# Mutating a minibinder against a bacterial VOC domain

The target is a bacterial VOC domain-containing protein, and the sequence used here may be just one domain of it.

Target sequence: MSGARIDYVELPSASAHELTRAFYQKAFGWSFAAYGPDYSAAELGAVSVGLQGDREEALSAPLPVVRVDDLDAAFDAVTKAGGHIAKPIFSFPGGRRFHFIDPGGNEIAVWVTA

The binding site is a surface of β-strands and adjoining loops, mixing aromatic side chains with charged ones. The binder has 64 residues and three helices, the third of which makes most of the contacts.

Starting binder: SRNEKAQEKFKKLLEAIANHKKKPISVEELYKRFLDVLKYVKDKDQRRATTQHFVNAIKEMLQR

This is the structural model for those sequences.
Amino acid sequence: MSGARIDYVELPSASAHELTRAFYQKAFGWSFAAYGPDYSAAELGAVSVGLQGDREEALSAPLPVVRVDDLDAAFDAVTKAGGHIAKPIFSFPGGRRFHFIDPGGNEIAVWVTA
Amino acid sequence: SRNEKAQEKFKKLLEAIANHKKKPISVEELYKRFLDVLKYVKDKDQRRATTQHFVNAIKEMLQR
């Protein structure tokens, strides 16, 4: 099944948002745009990178985001494979999403466009 | 309701992105409209998801 693919990674940066952005601009030449006062993102081909600078929204680790074609099928597959649902399916403008924890303890988001 | 307003505004934003070749629109204007949508999205999880969706939509527009 080749429908599931990572299309976004969100990195925490709440302690040093501007410094983190400048680091990637200097090191790799990434061009960031602002999408809010504490959020920047770079579009890097197949995968976008977001820098989450809000202390209340930032996770303690990178958040990979998986795009799928059928969210209900993905939810069932994750559960059957032994994943733990961290956030059940919810709607947002233009799509649906859930989060799970894999056996390695990593939080992963999964989404579908409407 | 706020959710209905956010959904309607974001739908129009995505339509503007989809039509960018027929009716050119700047990334700056799209960003302004995105921020307007977020005024109606208060839930933290929904705001995060909406933001990431918009970033990906801009990426796809620029790659086409």

All structures and effects described here come from computational prediction and assessment of the interface, not from measurement. Each trial makes one mutation in the incumbent, the best binder so far, and is judged against it.

## Trial 1: p.Tyr31His

The predicted call on p.Tyr31His is far better binding. In helix 2, the tyrosine lies against target Ala34 and Tyr35 and hydrogen-bonds to the backbone of Ala34 and Gly36. Histidine keeps only the Ala34 bond and the Tyr35 packing. Elsewhere, binder Leu35 reaches target Tyr35, binder Gln7 meets target Pro93, and binder Lys44 gains a salt bridge to target Asp54, although helix 3 loses some packing. The local contacts do not explain so large a gain, which may reflect the binder settling differently. This variant becomes the incumbent.

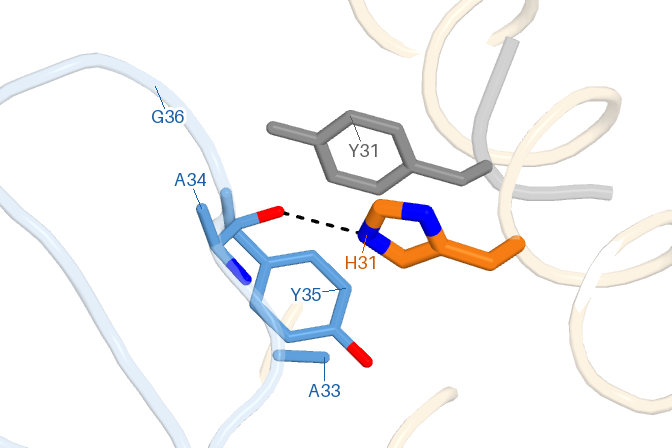
The p.Tyr31His site, with the old side chain gray, the new one orange, and target Ala33, Ala34, Tyr35 and Gly36 blue. In every panel, a dashed line is a polar contact in that particular model; the discussion ignores those that don't recur across predictions.

## Trial 2: p.Phe34His

In the model, p.Phe34His appears to impair binding. The helix 2 phenylalanine rests on target Tyr35, whereas histidine hardly reaches it, and binder Leu35 loses contact with the same ring. A smaller, more polar side chain probably covers this aromatic surface less well. Phe34 stays.

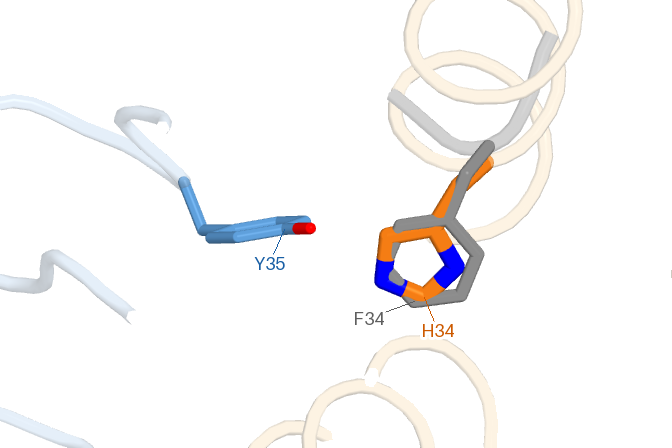
The p.Phe34His mutation beside target Tyr35.

## Trial 3: p.Ala49Met

For p.Ala49Met, predicted binding is far lower. This helix 3 alanine sits against target Phe92 and Arg97. Methionine keeps both and extends to target Phe90, but binder Asp45 loses its packing against target Lys87 and Phe90, and binder Gln52 its hydrogen bond to target Tyr39. The longer side chain seems to make room at its neighbours' expense, and Ala49 is retained.

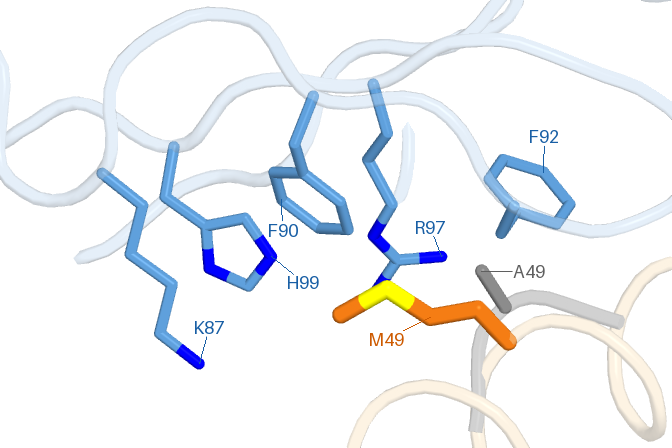
The p.Ala49Met mutation among target Lys87, Phe90, Phe92, Arg97 and His99.

## Trial 4: p.Gln46Met

Given p.Gln46Met, the variant is expected to roughly equal the incumbent in binding. Early in helix 3, the glutamine touches target Phe90 and Phe92. Methionine holds only Phe92, while binder Thr50 picks up target Pro93. It looks like an even exchange of packing, and Gln46 remains.

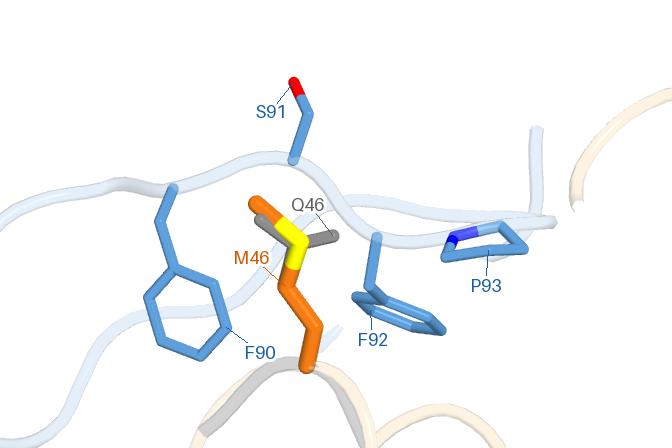
The p.Gln46Met mutation alongside target Phe90, Ser91, Phe92 and Pro93.

## Trial 5: p.Gln63Met

By the model's reckoning, the p.Gln63Met variant is about as good a binder as the incumbent. At the far end of helix 3, glutamine hydrogen-bonds to the backbone of target Gly45, which methionine merely grazes. Binder His53 meanwhile regains target Phe92. Either this peripheral bond is worth little or the new packing offsets it. The mutation is not kept.

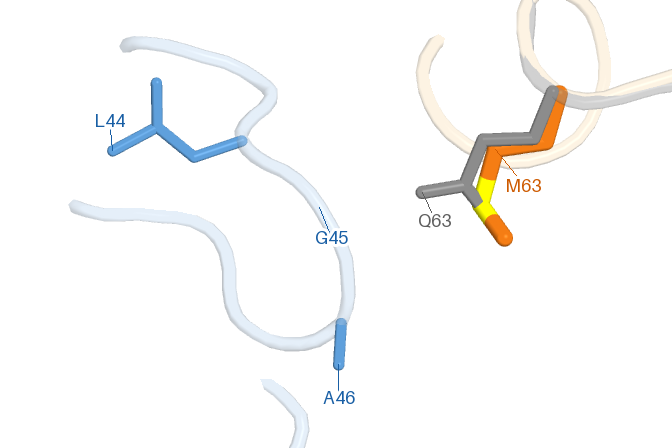
The p.Gln63Met mutation near target Leu44, Gly45 and Ala46.

## Trial 6: p.His31Phe

Here is the call for p.His31Phe: predicted binding is down. Phenylalanine still lies against target Tyr35, but has no polar group to bond with the backbone of target Ala34. Binder Lys44 also loses its salt bridges to target Asp54 and Glu56. These losses plausibly outweigh the new hydrogen bonds from binder Gln7 to the target backbone. His31 stays.

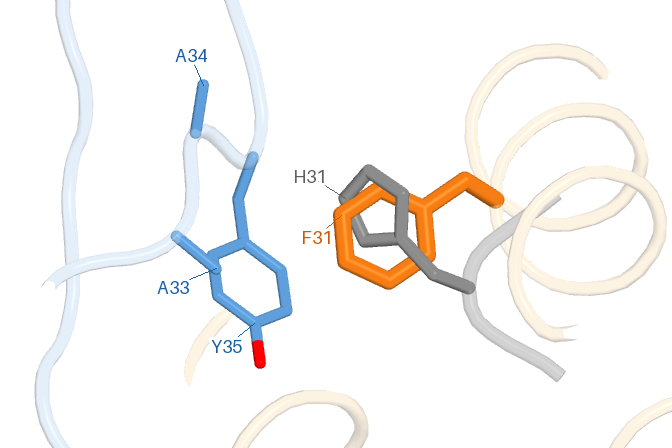
The p.His31Phe mutation with target Ala33, Ala34 and Tyr35.

## Trial 7: p.Lys44Gln

On p.Lys44Gln, the computed call is worse binding. From the start of helix 3, lysine forms salt bridges with target Asp54 and Glu56 and leans on Glu57. Glutamine keeps the Glu57 contact and bonds to the Glu56 backbone, but cannot pair with either charge. This acidic loop appears to prefer a positive partner, and Lys44 is retained.

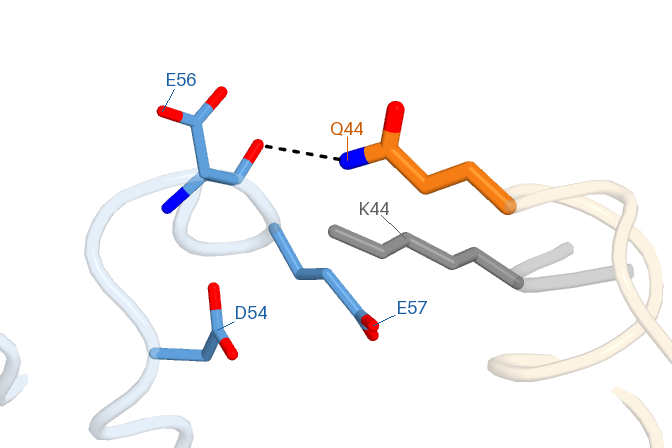
The p.Lys44Gln mutation facing target Asp54, Glu56 and Glu57.

## Trial 8: p.Ala6Val

The p.Ala6Val mutation appears to have little effect on modelled binding. In helix 1, alanine only brushes target Pro93, while valine makes proper contact. Binder Thr50 also gains that proline, but binder Gln7 loses it, so the packing may be more redistributed than improved. The incumbent keeps Ala6.

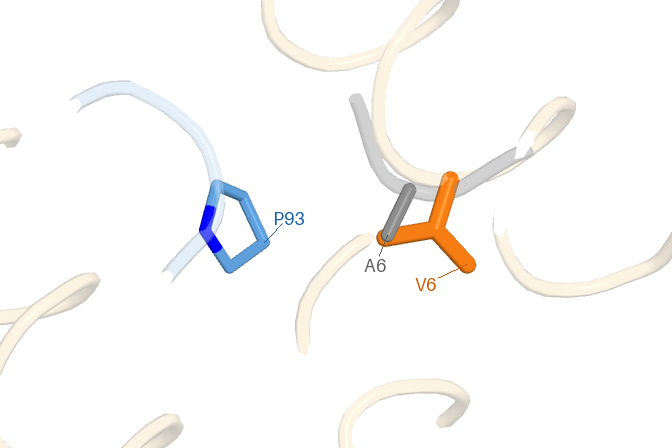
The p.Ala6Val mutation next to target Pro93.

## Trial 9: p.Phe54Ile

For p.Phe54Ile, computed binding is much lower. Both side chains reach from helix 3 to target Tyr35, so that contact alone does not explain the drop. However, binder Leu35 comes off Tyr35 and binder Lys44 loses its salt bridges, despite new contacts elsewhere. The flat phenyl ring may support a seating of the helices that branched isoleucine cannot. Phe54 stays.

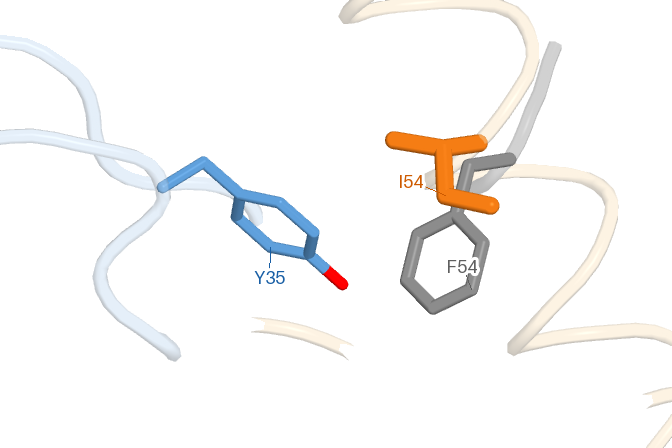
The p.Phe54Ile mutation and target Tyr35.

## Trial 10: p.Thr51Ile

Given p.Thr51Ile, the variant is expected to surpass the incumbent in binding. Either residue at this helix 3 position touches target Tyr35 and Tyr39, but isoleucine replaces the hydroxyl with more hydrocarbon while keeping the β-branch, which probably suits those rings. New packing also joins binder Leu38, Arg48 and Thr50 to target Tyr35, Arg97 and Pro93, respectively. Ile51 is carried forward with His31.

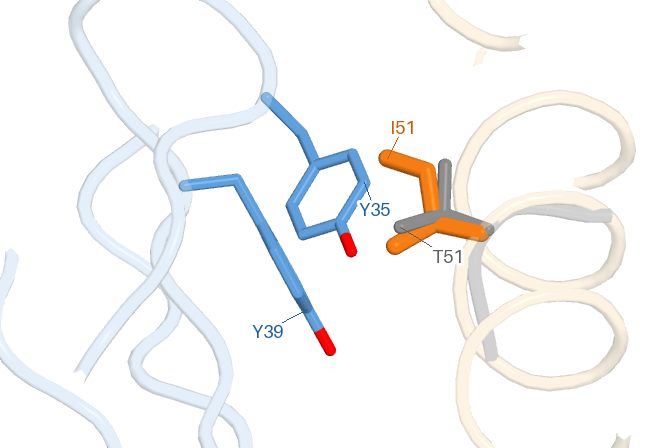
The p.Thr51Ile mutation beside target Tyr35 and Tyr39.

## Trial 11: p.Ala49Tyr

By the model's reckoning, the p.Ala49Tyr variant is a weaker binder than the incumbent. Like methionine, tyrosine adds target Phe90 to the existing Phe92 and Arg97 contacts. Again binder Asp45 comes away from target Phe90 and Lys87, this time losing the Lys87 salt bridge too. Two different large side chains causing similar disruption suggest that space is tight. Ala49 remains.

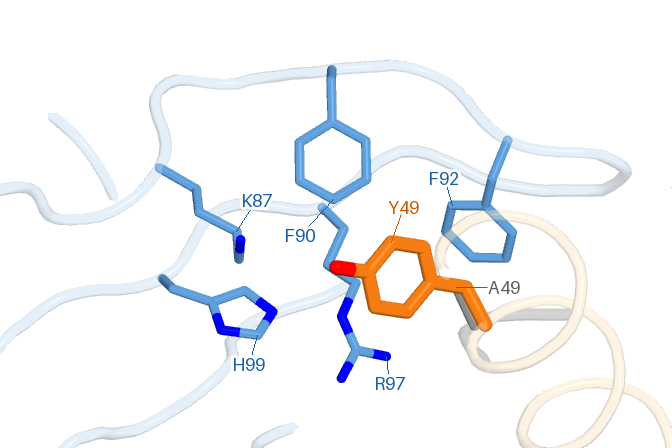
The p.Ala49Tyr mutation with target Lys87, Phe90, Phe92, Arg97 and His99.

## Trial 12: p.Leu35Trp

The call for p.Leu35Trp is that modelled binding goes down. The helix 2 leucine touches target Tyr35, and tryptophan spreads onto Gly36 as well. However, binder His31 loses its bond to the backbone of target Ala34, bonding to Tyr35 instead, and binder Leu38 leaves target Tyr35. The indole likely crowds its neighbours. Leu35 is retained.

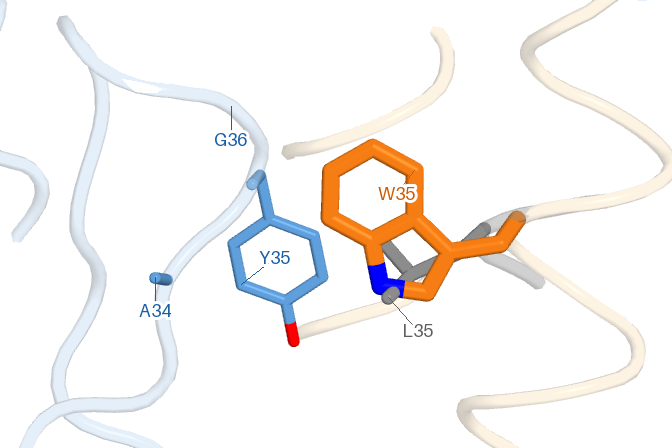
The p.Leu35Trp mutation near target Ala34, Tyr35 and Gly36.

## Trial 13: p.Ile58Tyr

The predicted call on p.Ile58Tyr is worse binding. Both residues contact target Glu43 from helix 3, so the larger ring finds no new partner. Binder Gln63 loses its bond to the backbone of target Gly45, but that loss is tolerated in trial 5, leaving this decline largely unexplained. Ile58 stays.

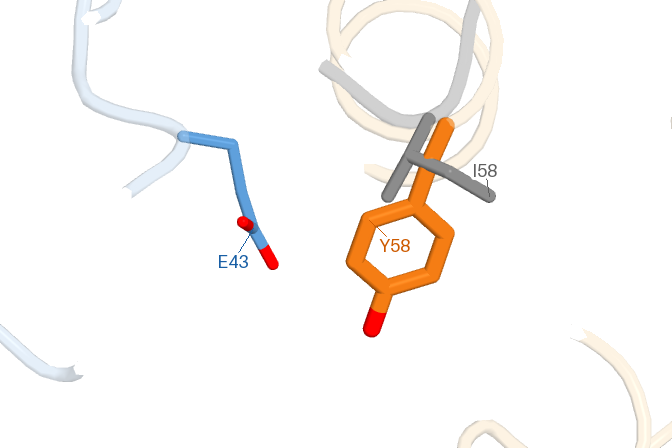
The p.Ile58Tyr mutation next to target Glu43.

## Trial 14: p.His31Tyr

The reversion p.His31Tyr appears to leave predicted binding about the same. Tyrosine keeps the bond to the backbone of target Ala34 and the Tyr35 contact, and adds packing against Ala33 and Ala34. Histidine's large advantage in trial 1 is thus absent now that binder Ile51 is present, which suggests that it depends on context. The incumbent keeps His31.

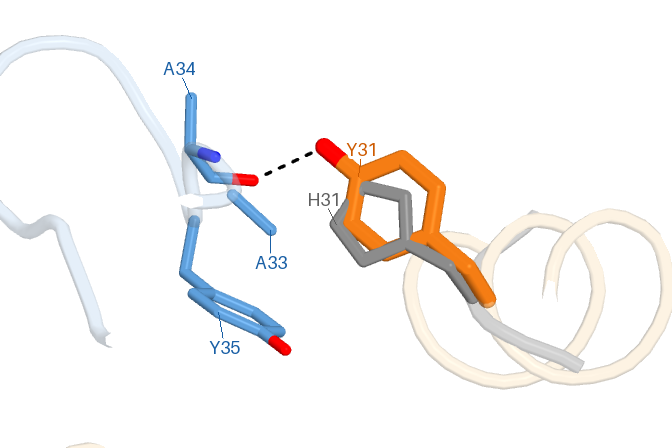
The p.His31Tyr mutation alongside target Ala33, Ala34 and Tyr35.

## Trial 15: p.Thr50Leu

For p.Thr50Leu, predicted binding holds steady. Threonine and leucine both rest on target Pro93 from helix 3. With leucine, binder Phe10 loses that proline and binder Leu38 loses target Tyr35, perhaps cancelling any benefit from the added hydrocarbon. Thr50 remains.

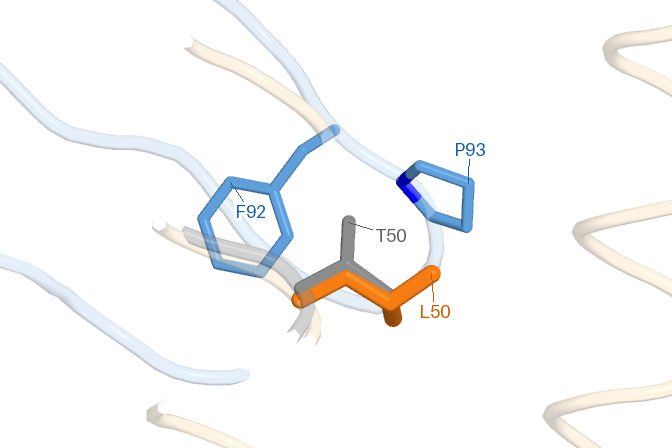
The p.Thr50Leu mutation with target Phe92 and Pro93.

## Trial 16: p.His31Trp

Given p.His31Trp, the variant is expected to bind about as well as the incumbent. Tryptophan preserves both the bond to the backbone of target Ala34 and the packing against target Tyr35. Histidine, tyrosine and tryptophan can all donate a hydrogen bond and phenylalanine cannot, so a donor seems to matter more here than ring size. His31 stays.

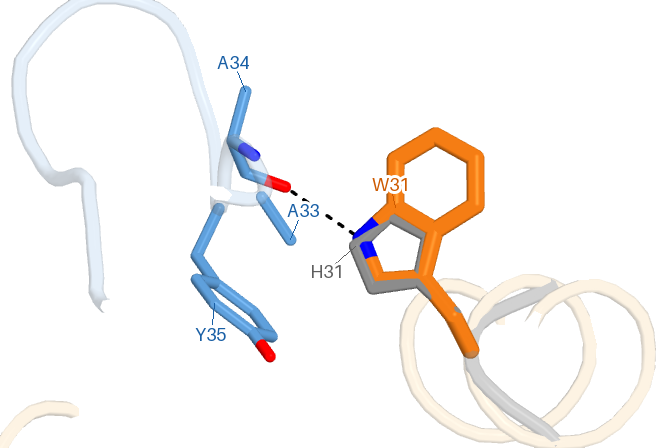
The p.His31Trp mutation beside target Ala33, Ala34 and Tyr35.

## Trial 17: p.Lys59Arg

By the model's reckoning, the p.Lys59Arg variant is a stronger binder than the incumbent. Late in helix 3, lysine hydrogen-bonds to the backbone of target Ala46. Arginine instead lies along the target loop from Glu43 to Ala46, bonding to Ser48 and to the backbone of Asp7 and Gly45. Its broad guanidinium group can engage more widely spaced acceptors than an amine, which probably accounts for the gain. Arg59 joins the incumbent.

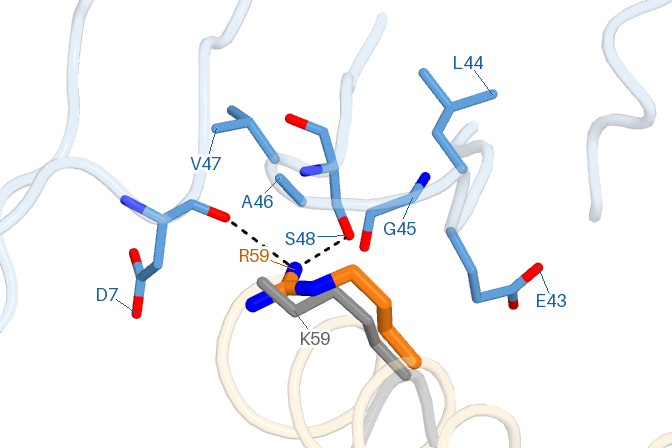
The p.Lys59Arg mutation with target Asp7 and the stretch from Glu43 to Ser48.

## Trial 18: p.Asn56Asp

Here is the call for p.Asn56Asp: computed binding is down. The helix 3 asparagine hydrogen-bonds to target Asp7. Aspartate gains a salt bridge to target Arg67 and touches Trp111, but puts a negative charge beside Asp7, whose backbone also loses its bond from binder Arg59. Repulsion and lost bonds likely cost more than the new ion pair returns. Asn56 is retained.

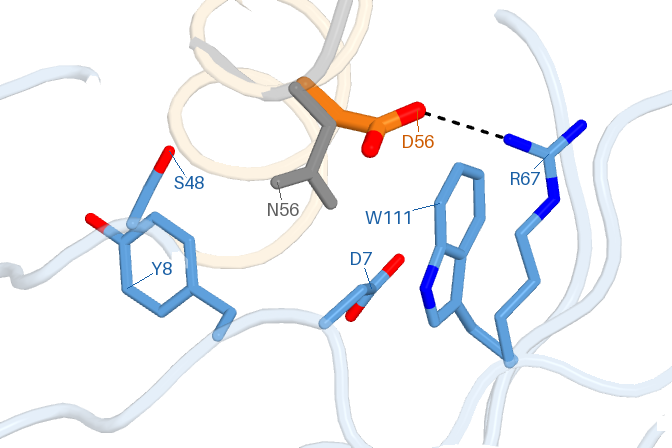
The p.Asn56Asp mutation among target Asp7, Tyr8, Ser48, Arg67 and Trp111.

## Trial 19: p.Arg2Val

On p.Arg2Val, the predicted call is better binding. In the binder's N-terminal loop, arginine has no lasting contact with the target. Valine settles against target Ser91, Phe92 and Pro93, while binder Gln7 gives up the proline. A compact nonpolar side chain presumably suits this largely hydrophobic patch better than a long charged one. Val2 is carried forward.

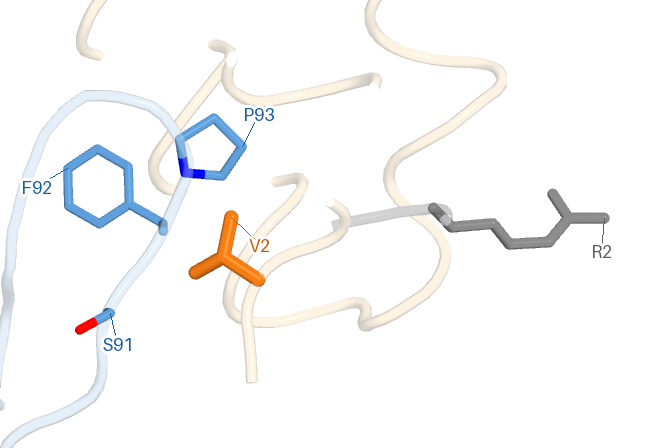
The p.Arg2Val mutation near target Ser91, Phe92 and Pro93, with the old binder laid onto the new pose.

## The final design

The best design combines p.Arg2Val, p.Tyr31His, p.Thr51Ile and p.Lys59Arg. It is predicted to bind far better than the starting binder, and its interface is modelled with confidence.

Final binder: SVNEKAQEKFKKLLEAIANHKKKPISVEELHKRFLDVLKYVKDKDQRRATIQHFVNAIREMLQR

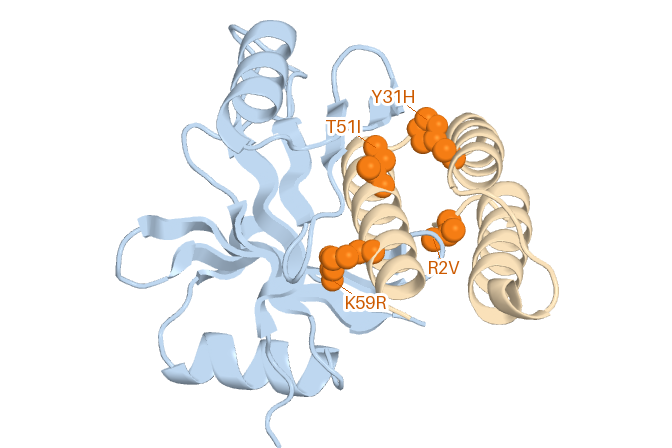
The whole final complex, with the target pale blue, the binder pale orange, and side chains that differ from the start as orange spheres.

## What this target wants from a binder

The predictions favor close nonpolar packing around target Tyr35, supplied by binder Phe34, Leu35, Leu38, Ile51 and Phe54. Shape seems to count as well as hydrophobicity: isoleucine at binder position 54 sharply lowers predicted binding, and histidine at 34 or tryptophan at 35 also lowers it. Binder position 31 is best served by a ring that can hydrogen-bond to the backbone of target Ala34, with histidine, tyrosine and tryptophan comparable once binder Ile51 is in place.

Along the target stretch from Phe90 to Gly94, the models favor valine at binder position 2 and a small residue at 49, where methionine and tyrosine are best avoided. Binder Phe10 and His53 also cover this patch, and binder Arg48, Gln52 and Val55 contact the neighbouring strands, though none of these is varied. The hydrophobic replacements tried at binder positions 6, 46, 50 and 63 bring no predicted advantage.

At the polar ends of the site, the predictions favor a positive charge at binder position 44 for target Asp54 and Glu56, and arginine at binder position 59 for the target loop beside Ser48. At binder position 56 they favor a neutral hydrogen-bonding amide, keeping negative charge away from target Asp7.